A nanobody against the PTS sugar transporter subunit IIA of Anaerococcus

The surface this nanobody covers is made of loops, helices and a little strand, with aromatic and aliphatic side chains lying among a few charged ones. It belongs to PTS sugar transporter subunit IIA from Anaerococcus, of which the sequence here may be a single domain. All structures and outcomes below come from computer models, and none from experiment.

Target: MLSDILFLERMSKVDKVNDWETAIEIATKPLIDDESVKSEYVNDMISSINKYGPYIVIDDYIAIPHAISEENVNKQSMSLLSIKEPVDLLGNPVKLFIVLAPEDRDSHMQSLAELSELLMDEEKKDIFINGSLEEINELIKKGA

Starting nanobody: EVQLVESGGGLVQAGGSLRLSCVASGIITDYNDLAWYRQPPGNERDWVATIWFAFTTSADSVKGRFTVSRDNAKNTLYLQMNSLEPEDTATYYCWDKDNEIWGQGTLVTVSS

Modelled complex:
């Protein structure tokens, strides 16, 4: 369930960040702190974007940074950073960074299907982008 | 050991359409990051479009004209290219990030 891997303690809200690399670092911090990922996972995600471009920007204002890293992911997890002022990600304004740390390629990740359904709904998507962390958390729990 | 084979390229007049296919020799799932890139003659390889789960995104230069899709049952990635312009002339490559492999490319030439 999405609420099992993405919950309030893994969510952050800030007014502004200097750049998209810093946004990914801030977004990943809760997962580093609870040992779900190693700090090197931040570099894995940034390196992939630098090499291949902004392929992780999935909609207006929304990015889902992720990499496959058996060495740097200890357990399946997600985190979320909401930013009031858009940050530029290679020509794409982003306000919502959802970090995904997959444990392996084989998916038990019905959580991604839940997230996809929430973000396909325009009203719920707006809450993710512009709402409070508490509003976002209630959407995730209700959709479970 | 996964291999990617592109097809569907060719010569088309400006304003025309083409549909590119990329068949994978291995299993494709929703978790695979799959993308199209293109390399114009004498230039670097540029990102065109990405698909992951139900999410699609594309470069500004092709937004509204090119649509990426896939059929997991056929292990195939598609690029529907409409309203083609001479500037779209390039070799088009499919890419699987998770396996770190590229196809060999299919040439698209758009004449004026």
């Amino acid at each position: 369930m999405l609420s099992d891997i993405l919950f309030l303690e893994r969510m952050s809200k800030v007014d502004k960040v200097n750049d998209w690399e810093t946004a990914i670092e801030i977004a990943t911090k809760p997962l580093i702190d609870d040992e779900s990922v190693k700090s090197e996972y931040v570099n894995d995600m940034i390196s992939s974007i630098n090499k291949y471009g902004p392929y992780i920007v999935i909609d207006d204002y929304i990015a889902i940074p992720h990499a496959i890293s058996e060495e740097n992911v200890n357990k399946q997890s997600m985190s979320l950073l909401s930013i009031k002022e858009p940050v530029d990600l290679l020509g794409n304004p982003v306000k919502l960074f959802i970090v995904l740390a997959p444990e392996d390629r084989d998916s038990h990740m019905q959580s991604l299907a839940e997230l996809s359904e929430l973000l396909m709904d325009e009203e719920k998507k707006d809450i993710f982008i512009n709402g409070s962390l508490e509003e976002i958390n209630e959407l995730i729990k209700k959709g479970a | 050991e996964v291999q990617l084979v592109e097809s569907g390229g060719g010569l088309v007049q400006a304003g025309g359409s083409l549909r590119l296919s990329c068949v994978a020799s291995g299993i494709i799932t929703d978790y695979n990051d799959l993308a199209w890139y293109r390399q114009p003659p004498g230039n670097e390889r540029d990102w065109v479009a990405t698909i992951w789960f139900a999410f699609t995104t594309s470069a500004d230069s092709v937004k509204g004209r090119f649509t990426v899709s896939r059929d997991n049952a056929k292990n195939t990635l598609y690029l529907q290219m409409n309203s083609l312009e001479p500037e779209d002339t390039a070799t088009y490559y499919c890419w699987d990030k998770d396996n770190e492999i590229w196809g060999q490319g299919t040439l698209v030439t758009v004449s004026s």

Residues are numbered sequentially along each chain, not by an antibody scheme. At the outset, the binder's framework and CDR3 meet target Y52 and Y55, CDR3 also reaches R105, and CDR1 and CDR2 lie across the target's I58, I64, H66 and L112. Each round makes swaps in the incumbent, the best design so far, and is judged against it.

Round 1 swaps D to E at position 33, W to Y at 52 and A to I at 54. In CDR1, D33 touches target Y55 and hydrogen-bonds to H66. In CDR2, W52 covers target I64, H66, L100 and L112, while A54 grazes S116. The variant is predicted to bind more weakly and is dropped. E33 keeps the hydrogen bond and I54 reaches target M120, but the new tyrosine loses I64 and L100, so poorer nonpolar cover may be the cost.

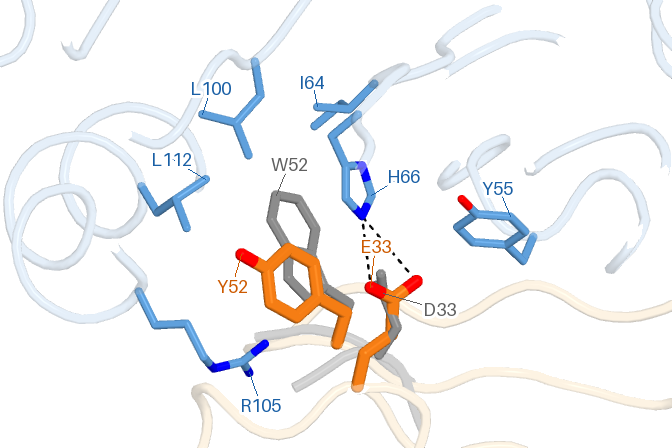
W to Y at 52 and D to E at 33 near target Y55, I64, H66 and L112, with old side chains gray, new ones orange and target residues blue. In every panel, a dashed line is a polar contact in that particular model; the description keeps to bonds found in a majority of the models.

Round 2 tries D to N at position 33, the partner of target H66, and F to L at 53, which rests on target L112. Predicted binding is unchanged, and the incumbent stays. N33 gives up the hydrogen bond, while L53 touches target L112 and S116. That bond seems to be worth little, unless the leucine offsets its loss.

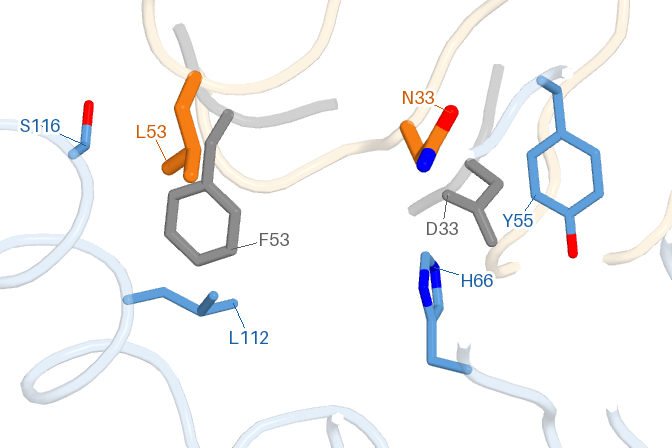
F to L at 53 and D to N at 33, with target Y55, H66, L112 and S116.

Round 3 makes T to I at position 50 and T to S at 57. T50 lies against target Y55, and T57 touches target V57 and hydrogen-bonds to its backbone. The pair performs about as well in silico and is not kept. I50 still meets target Y55, and serine preserves the hydroxyl and its bond, so little changes chemically.

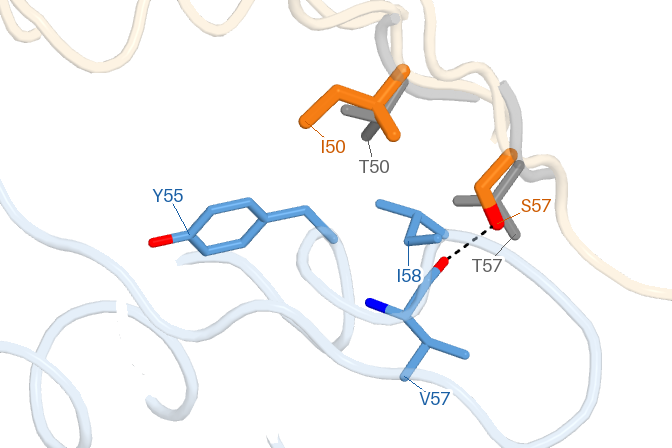
T to S at 57 and T to I at 50, with target Y55, V57 and I58.

Round 4 combines T to I at position 50, beside target Y55, with N to M at 99, where CDR3 hydrogen-bonds to target R105. Again predicted binding holds level, and neither swap is adopted. I50 keeps its contact and M99 only brushes the arginine, suggesting that this hydrogen bond is dispensable.

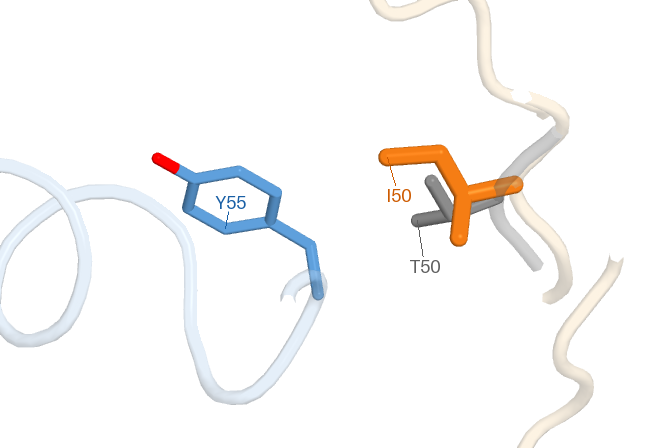
T to I at 50, with target Y55.

Round 5 swaps Y to R at position 31, which leans on target M109 and L112, and T to V at 57, which bonds to the backbone of target V57. This design underperforms in silico and is set aside. The model cannot place it reliably, so any reason is tentative: arginine may suit the nonpolar helix face poorly, or valine may sit badly against the loop.

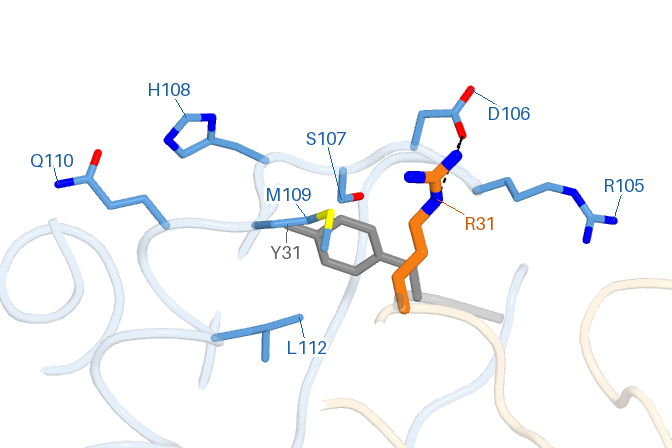
Y to R at 31, with target R105, H108, M109 and L112.

Round 6 brings Y to L at position 31, A to L at 54 and N to G at 99. The old residues touch target M109 and L112, graze S116, and bond to R105, respectively. The design is predicted to bind about as tightly, so the incumbent remains. L31 meets target R105 and M109, L54 reaches S116 and M120, and G99 makes no lasting contact. These positions appear tolerant, though gains and losses could cancel.

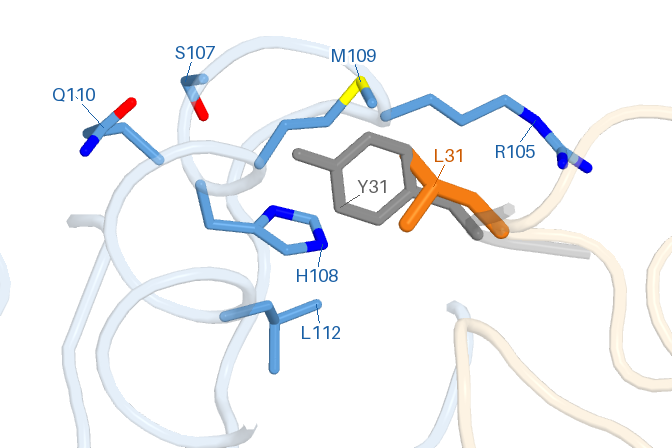
Y to L at 31, with target R105, M109 and L112.

Round 7 changes T to E at position 50, against target Y55, and W to L at 52, over target I64, H66, L100 and L112. Predicted binding is reduced, and both swaps are discarded. No trustworthy pose emerges. Burying a carboxylate or removing a broad ring could each be responsible.

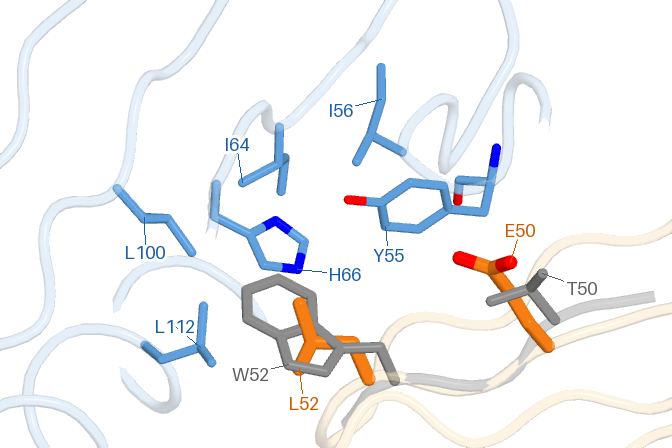
W to L at 52 and T to E at 50, with target Y55, I64, H66, L100 and L112.

Round 8 pairs T to I at position 50, next to target Y55, with N to D at 99, the partner of target R105. There is no appreciable change in predicted binding, and the incumbent stands. I50 stays on the tyrosine and D99 forms a salt bridge with the arginine. Such a pair may gain little over contact with water.

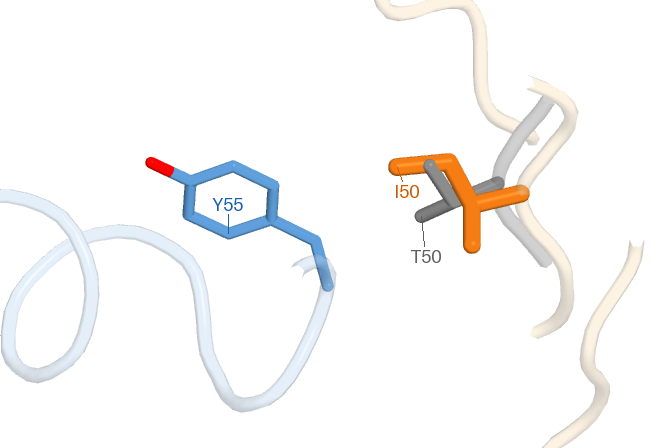
T to I at 50, with target Y55.

Round 9 swaps D to F at position 33 and W to F at 52. The aspartate touches target Y55 and bonds to H66, and the tryptophan spans I64, H66, L100 and L112. The result is predicted to bind far more tightly and becomes the incumbent. F33 lies on target I58, I64 and H66, and F52 on I58, I64 and L112. Binder T50 also gains a hydrogen bond to the backbone of target Y55. Neighbouring phenyl rings probably cover the isoleucines better than an acid and an indole do, although neither swap is tested alone.

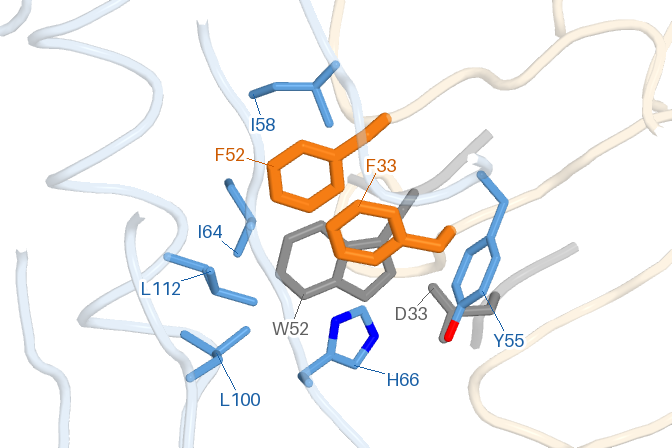
W to F at 52 and D to F at 33, with target I58, I64, H66 and L112.

Round 10 tries F to L at position 33, over target I58, I64 and H66, and F to Y at 55, which touches target I58, D59, S116, L119 and M120. Predicted binding is sharply reduced, and the variant is dropped. L33 loses its predecessor's contacts and meets only target Y55. The binder's new tyrosine bonds to the backbone of target L119 and M120, without rescuing the design. Uncovering the isoleucines is a likely cause, though the added hydroxyl may contribute.

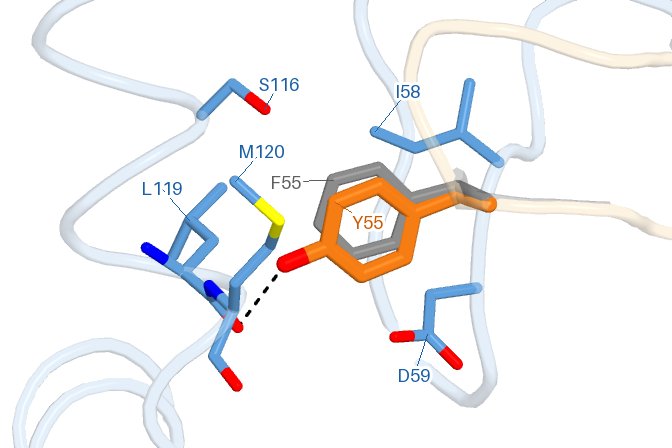
F to Y at 55, with target I58, D59, S116, L119 and M120.

Round 11 makes F to Y at position 52, on target I58, I64 and L112, and D to S at 98, whose backbone bonds to target R105. The incumbent outperforms this variant in silico and stays. S98 keeps the backbone bond, but the tyrosine retains only target I64. As in round 1, a hydroxyl at 52 seems ill suited to these nonpolar surroundings.

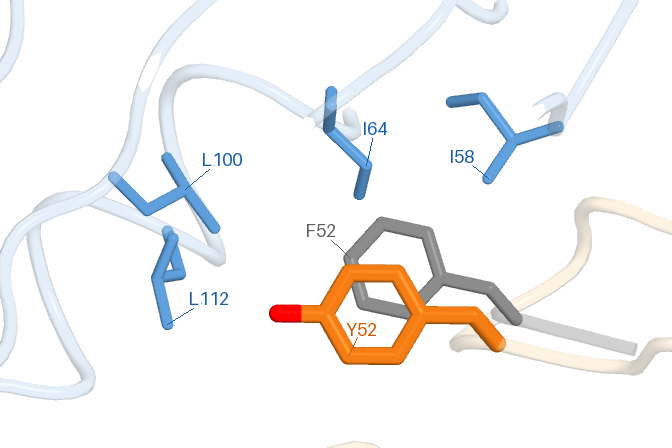
F to Y at 52, with target I58, I64, L100 and L112.

Round 12 swaps N to P at position 32, which has no stable contact, and N to R at 99, now only skimming target R105. Predicted binding is improved, and both swaps carry forward. P32 settles on target M109 and L112, while R99 forms a salt bridge with target D106. Proline adds nonpolar contact and may stiffen CDR1. Since earlier swaps at 99 made little difference, it is the likelier contributor, but the two are not separated.

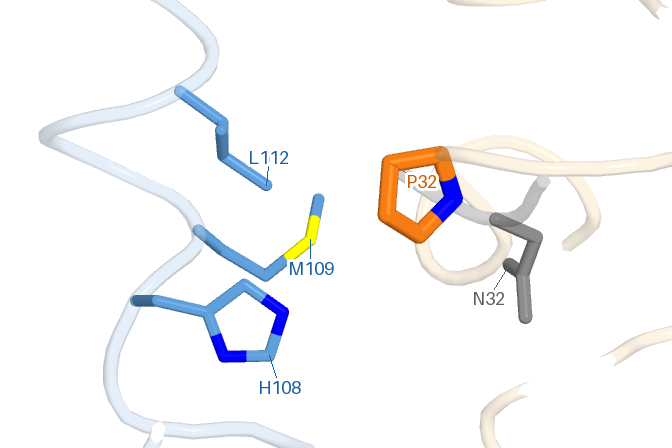
N to P at 32, with target H108, M109 and L112.

Round 13 changes T to A at position 56, which grazes target I58, and T to L at 57, which by now bonds to the backbone of target V57 and I58. The design is predicted to bind more weakly and is not retained. A56 remains marginal, and L57 touches target V57 without those bonds. Leucine may be too bulky to let CDR2 lie close to this loop.

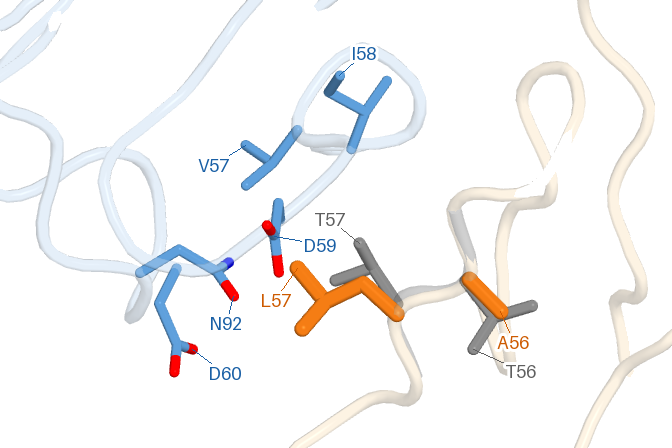
T to L at 57 and T to A at 56, with target V57, I58 and D59.

Round 14 swaps F to M at position 55, T to A at 57 and K to A at 97. F55 spans target I58, D59, S116, L119 and M120, T57 bonds to the target's loop backbone, and K97 lies on target Y55. This design outperforms the incumbent in silico and replaces it. M55 keeps all those contacts but S116, A57 touches target V57 and I58, and A97 still meets target Y55. Binder T56 gains a backbone-to-backbone hydrogen bond with target I58. Smaller or more flexible side chains may let the main chains approach, though no single swap can be credited. Evidently the hydroxyl at 57 is not essential.

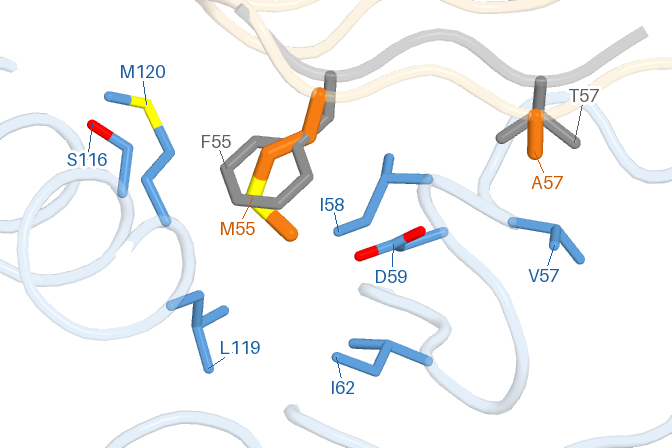
F to M at 55 and T to A at 57, with target V57, I58, D59, L119 and M120.

Round 15 tries T to W at position 50, which touches target Y55 and bonds to its backbone, and A to I at 54, which just reaches target M120. The variant underperforms badly in silico and is discarded. Its pose is too uncertain to read. Because leucine was tolerated at 54 earlier, crowding by the tryptophan is the more plausible explanation.

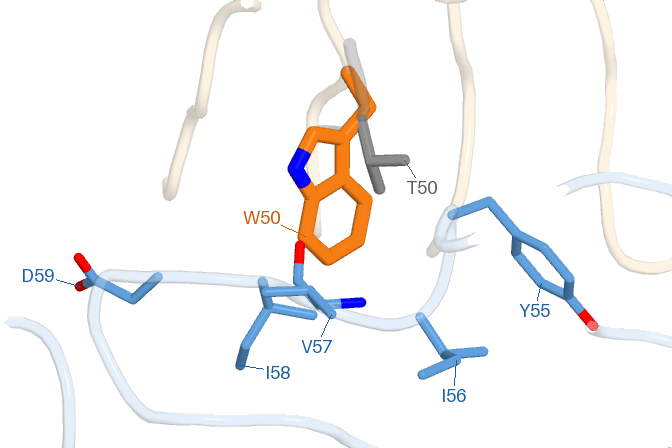
T to W at 50, with target Y55, I56, V57 and I58.

The best design is that of round 14, which carries P32, F33, F52, M55, A57, A97 and R99. It is predicted to bind far more tightly than the starting nanobody, with a confidently modelled interface.

Final nanobody: EVQLVESGGGLVQAGGSLRLSCVASGIITDYPFLAWYRQPPGNERDWVATIFFAMTASADSVKGRFTVSRDNAKNTLYLQMNSLEPEDTATYYCWDADREIWGQGTLVTVSS

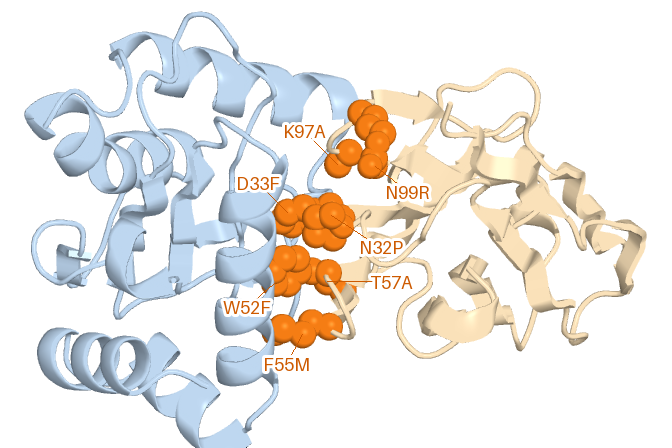
The whole final complex, with the target pale blue, the binder pale orange and side chains that differ from the start as orange spheres.

The predictions favor, above all, nonpolar cover of target I58, I64 and L112, supplied by phenylalanines at binder positions 33 and 52. Around them, they favor proline at 32 against target M109 and L112, a nonpolar residue at 53, methionine at 55 toward target L119 and M120, and a small residue at 57, with the backbone at 56 bonded to target I58. Binder Y37, W47, W95 and W102, never varied, hold target Y52 and Y55, and position 50 accepts threonine or, in the early designs, isoleucine.

Charge pairing at 99 looks secondary: in the final model R99 no longer bridges to target D106 and lies near the like charge of R105. The choices to avoid, each seen only alongside other swaps, are tyrosine or leucine at 52, leucine in place of phenylalanine at 33, a charged or very large residue at 50, and valine or leucine at 57.